# Side chains at a nanobody's interface with 3-dehydroquinate dehydratase

The target was 3-dehydroquinate dehydratase from *Mycobacterium tuberculosis*.

Target sequence: MSELIVNVINGPNLGRLGRREPAVYGGTTHDELVALIEREAAELGLKAVVRQSDSEAQLLDWIHQAADAAEPVILNAGGLTHTSVALRDACAELSAPLIEVHISNVHAREEFRRHSYLSPIATGVIVGLGIQGYLLALRYLAEHVGT

Starting nanobody, numbered sequentially along the chain: EVQLVESGGGLVQPGGSLRLSCAASGFTFRRFDFIHWVRRAPGKGEELVARILLYGDITYYADSVKGRFTISADISKNTAYLQMNSLRVEDTAVYYCARSNANYYGGDEGAYYDHWGQGTLVTVSS

Every structure here was predicted, and every binding outcome was inferred from those structures rather than measured.

## The CDR loops against the target's helices and backbone

The first design, F32→Q/R51→H/I58→F/Y105→N, came out behind the starting baseline in the prediction. Binder F32 had rested on target Q132 and L135, binder I58 had lain against target E32, A35 and L36, and binder R51 had formed a salt bridge with target E32. Histidine is shorter than arginine and mostly uncharged, so it probably could not keep that bridge, but the model found no reliable placement to inspect.

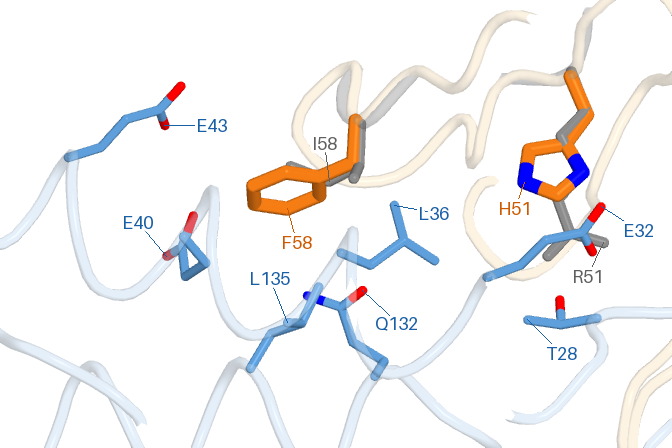
I58→F and R51→H with target T28, E32 and L36, showing old side chains in gray, new ones in orange and target residues in blue. Only one of the repeated predictions is pictured each time, with dashes for its possible hydrogen bonds; the text counts only contacts that most of the models share.

S100→L/Y104→N was predicted to be deleterious. Binder S100 had hydrogen-bonded to the backbone of target G26, while binder Y104 had no consistent partner. Leucine lacks serine's hydroxyl and needs more room, which may explain why the nanobody could no longer be placed with confidence.

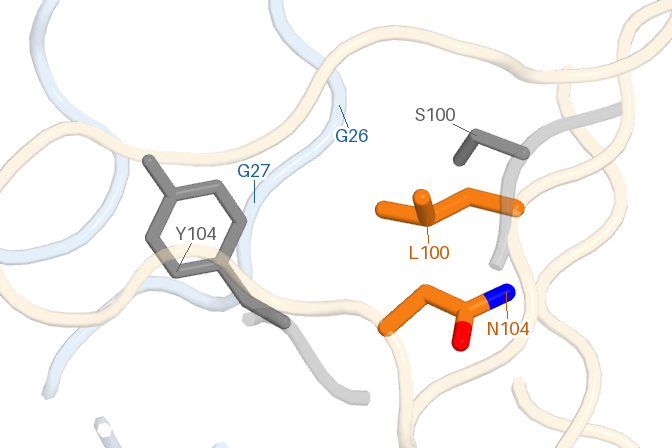
S100→L and Y104→N with target G26 and G27.

With N103→D/G110→D, the design fell behind in the prediction. Binder N103 had hydrogen-bonded to target Q132 and to the backbone at target I131 and Q132, while binder G110 had grazed target G27. Aspartate lacks asparagine's hydrogen-bond donor and is costlier to bury, although the new complex was too uncertain to confirm either explanation.

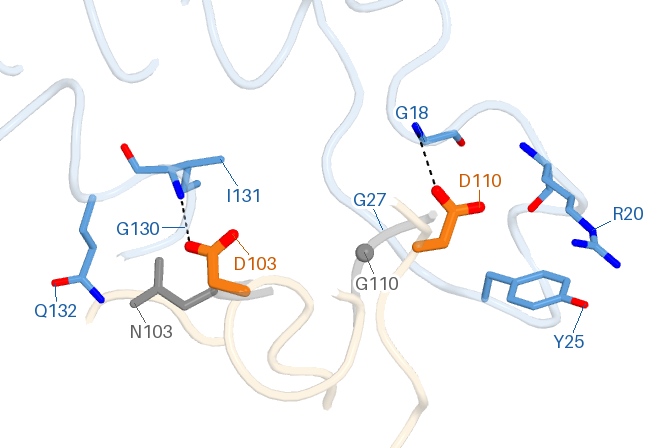
N103→D and G110→D with target G27, G130, I131 and Q132.

The CDR1 pair F32→M/F34→L was predicted to be deleterious. Binder F34 had leaned on target T28 and E32, as binder F32 had on target Q132 and L135. Both replacements were hydrophobic, yet no dependable pose emerged, suggesting that ring shape mattered at one or both positions.

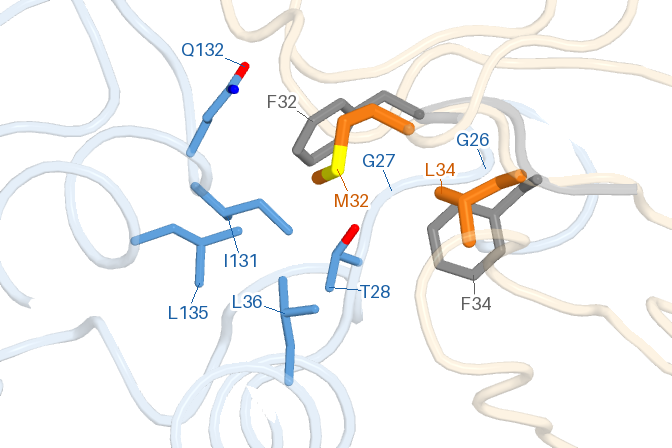
F32→M and F34→L with target T28, Q132 and L135.

The prediction put F32→K/S100→N/Y104→V/E109→F behind the baseline. Binder Y104 and E109 had no lasting contacts to lose. Removing the ring beside target L135 or enlarging the serine beside target G26 was a likelier cause, but the binding geometry was unresolved.

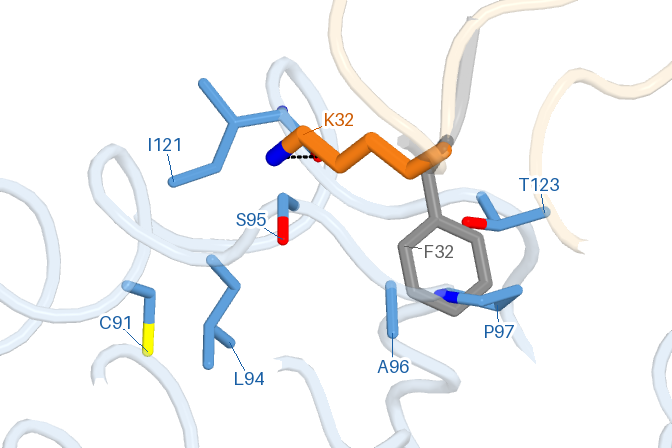
F32→K with target L94, S95, A96 and P97.

## CDR2 and the middle of CDR3

Y55→I/Y105→F was predicted to be beneficial and became the baseline. Binder I55 gave up the tyrosine's hydrogen bond to target E40 but lay against target L36 and E40. Where binder Y105 had only brushed target G128, F105 settled against target I103, S104, G128 and G130. Dropping the hydroxyl may have let the ring sit closer without burying a polar group, though neither substitution was tested alone.

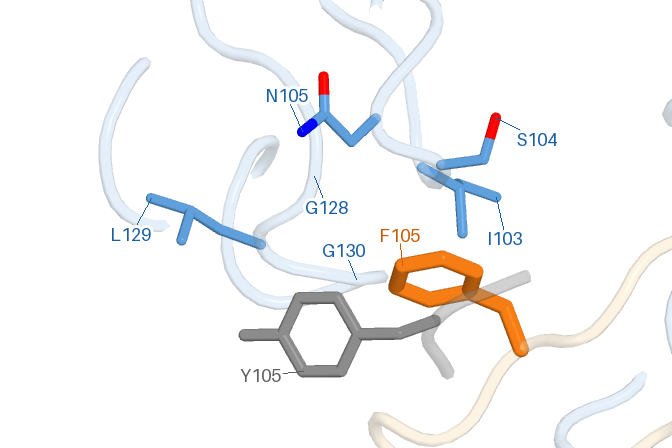
Y105→F with target I103, S104, G128 and G130.

F32→M/G56→S/E109→P/G110→D came out behind in the prediction. Binder M32 kept target L135 but lost target I131 and Q132, and binder S56 lacked the glycine's backbone hydrogen bond to target R39. The nanobody shifted, bringing its P109 onto target Y25 and its R31 into salt bridges with target E40 and E43. These gains apparently did not repay the losses.

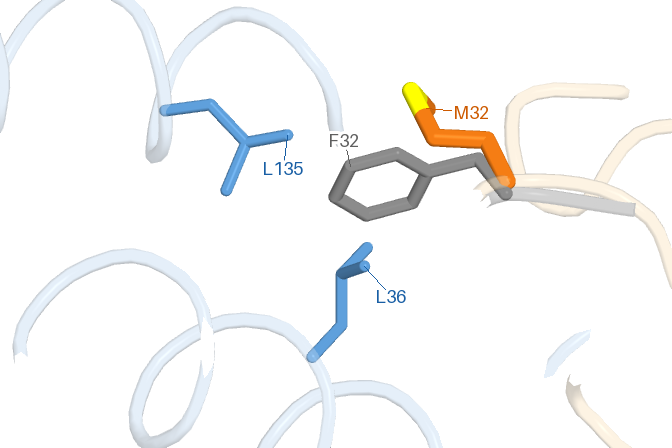
F32→M with target L36 and L135.

For R51→N/G110→H, the predicted effect was strongly deleterious. Binder R51 had both paired with target E32 and hydrogen-bonded to the backbone of target G27, a double role that short, neutral asparagine is unlikely to fill. Histidine also added bulk where binder G110 had skimmed target G27. With no trustworthy pose, the blame could not be divided.

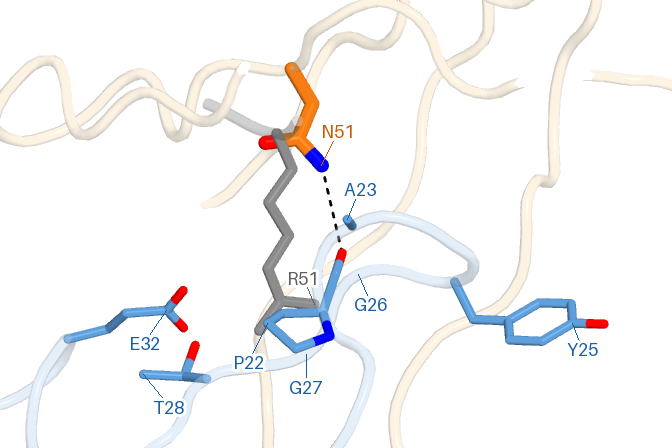
R51→N with target G26, G27, T28 and E32.

## CDR3 beside target Y25 and G26

F34→W/N103→D/A111→G/Y113→F landed behind the baseline in the prediction. Binder W34 gained a hydrogen bond to target T28. However, hydrogen bonds to the target's backbone disappeared between binder position 103 and target Q132, binder 111 and target G26, and binder 113 and target P22. Binder F113 retained the ring's packing, so the tyrosine's hydroxyl was what went missing there. Together, these polar losses may have outweighed the gain.

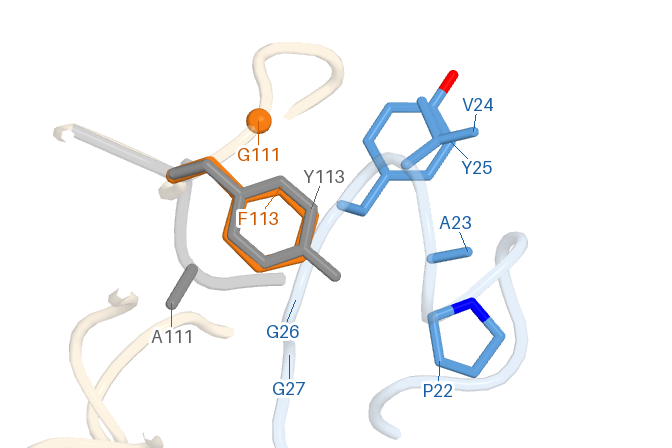
Y113→F and A111→G with target P22 through G27.

G110→D/Y112→A was predicted to be neutral, leaving the baseline unchanged. Both new residues nestled against target Y25, but binder H36 lost its contact with target G26, and binder L48 its contact with target P22. The changes seemed to cancel.

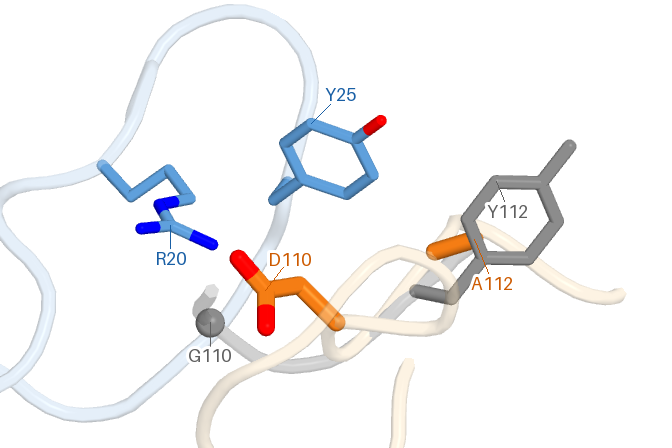
G110→D and Y112→A with target R20 and Y25.

G107→E/E109→G/G110→D/Y112→A came out ahead in the prediction and was carried forward. Binder A112 formed a backbone hydrogen bond with target Y25, and binder R51 gained a bond to the backbone of target G26 as binder S100 and A111 lost theirs. Since the last two substitutions had been neutral as a pair, binder E107, G109 or both apparently tipped the balance. They hardly met the target, so their effect may have been on loop shape.

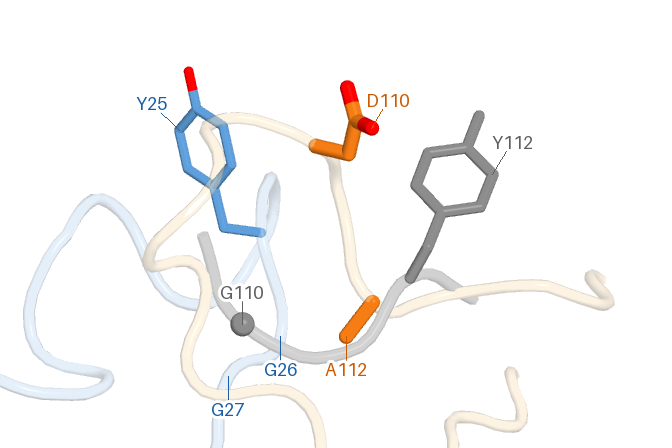
Y112→A and G110→D with target Y25, G26 and G27.

The prediction for D57→G/A111→G was neutral, and the pair was not kept. Binder position 57 had no regular partner before or after. Binder G111 and S100 hydrogen-bonded to the backbone of target G26, but binder R51 lost its bond there and binder F105 slipped off target L17 and T28, an apparently even trade.

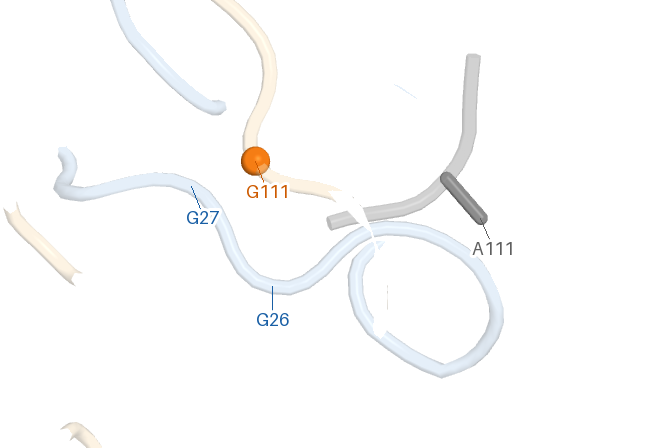
A111→G with target G26 and G27.

## CDR1 and CDR3 around target G27 and T28

F32→T/F105→L fell far behind in the prediction. Binder L105 preserved the phenylalanine's contacts with target L17, T28, I103 and I131. In contrast, binder T32 merely grazed target Q132, where the ring had covered target I131, Q132 and L135. Uncovering that patch was the more visible loss, although the leucine may also have contributed.

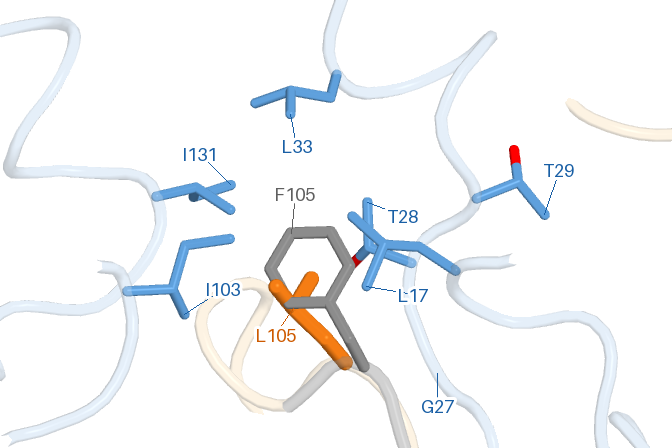
F105→L with target L17, T28, I103 and I131.

A deleterious effect was predicted for F34→W/E107→D. Binder W34 kept the packing on target T28 and E32 and added a hydrogen bond to the threonine, while binder D107 stayed peripheral. Nearby, binder A102 lost its backbone bond to target T28. The larger ring may have disturbed its neighbors, but the contacts gave no clear explanation.

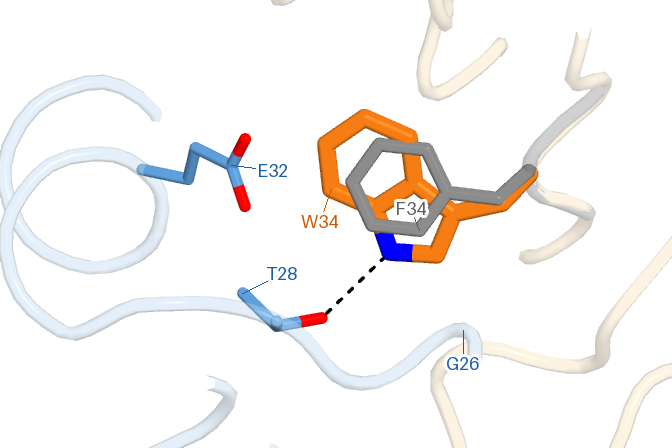
F34→W with target G26, T28 and E32.

F34→L/I55→Y/F105→L/Y113→F came out behind in the prediction. Restoring binder Y55 recovered the hydrogen bond to target E40. Meanwhile, binder L34 no longer reached target E32, binder L105 lacked the backbone bond to target G18, and binder F113 had no hydroxyl for target P22. Losses spread across the interface probably outweighed the local recovery.

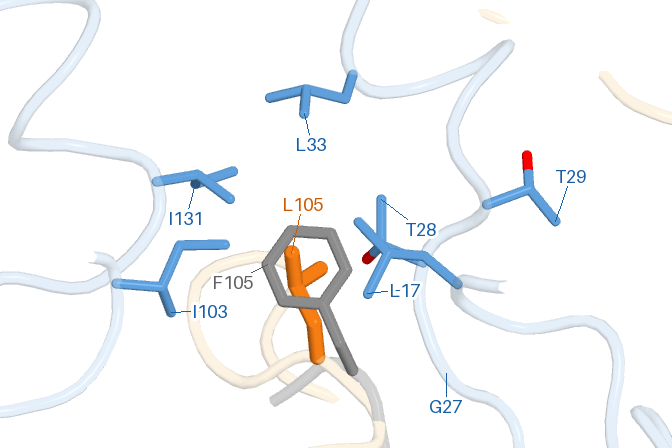
F105→L with target L17, G27, T28 and I103.

G106→D/A111→G was predicted to be beneficial and became the baseline. Binder D106 had no stable contact, and binder G111 only skimmed target Y25 through G27. The gains lay elsewhere: binder D108 formed a salt bridge with target R20, binder D110 leaned on that arginine, and binder S100 regained its bond to target G26 as binder R51 lost its own. This suggested a rearranged CDR3. A111→G had been neutral alongside D57→G, which hinted at a role for binder D106 without isolating it.

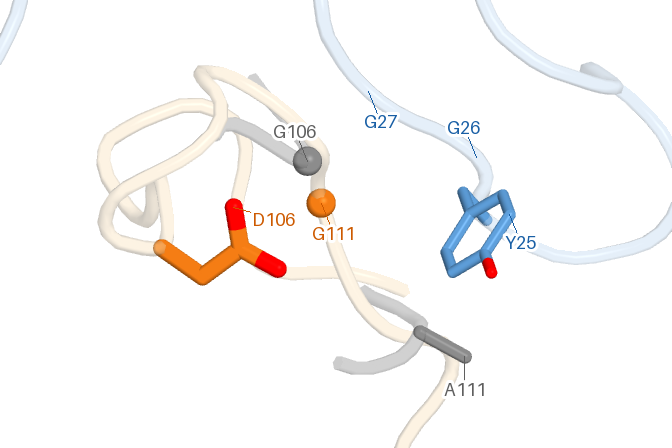
A111→G and G106→D with target Y25, G26 and G27.

## The whole interface

That last baseline was the best design overall, carrying Y55→I/Y105→F/G106→D/G107→E/E109→G/G110→D/A111→G/Y112→A. It came out far ahead of the start in the prediction, with moderate confidence in its modelled interface.

Final sequence: EVQLVESGGGLVQPGGSLRLSCAASGFTFRRFDFIHWVRRAPGKGEELVARILLIGDITYYADSVKGRFTISADISKNTAYLQMNSLRVEDTAVYYCARSNANYFDEDGDGAYDHWGQGTLVTVSS

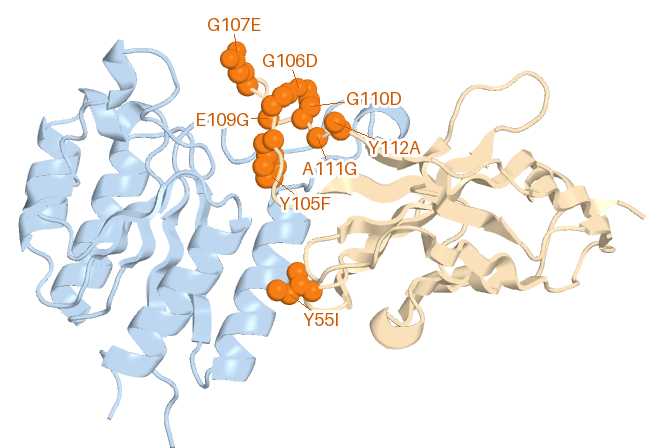
The final complex, with the target in pale blue, the binder in pale orange and side chains that differ from the start as orange spheres.

The predictions favored phenylalanine at binder position 32 against target I131, Q132 and L135, at 34 against target T28 and E32, and at 105 among target L17, T28, I103 and I131. Isoleucines at binder 55 and 58 covered target L36.

The favored polar contacts joined binder R51 to target E32, binder S100 to target G26, binder N103 to target I131 and Q132, and binder Y113 to target P22. The backbone of binder G56 met target R39. In CDR3, the best design placed acidic residues at 108 and 110 beside target R20, and small residues at 109, 111 and 112 near the target's backbone.

Designs fared worse in the predictions when they replaced those phenylalanines, shortened binder R51, enlarged binder S100, charged binder N103 or removed the hydroxyl of binder Y113. Because substitutions always came in groups, these preferences remained inferences, but together they favored keeping the aromatic and polar anchors while adjusting the CDR3 loop around them.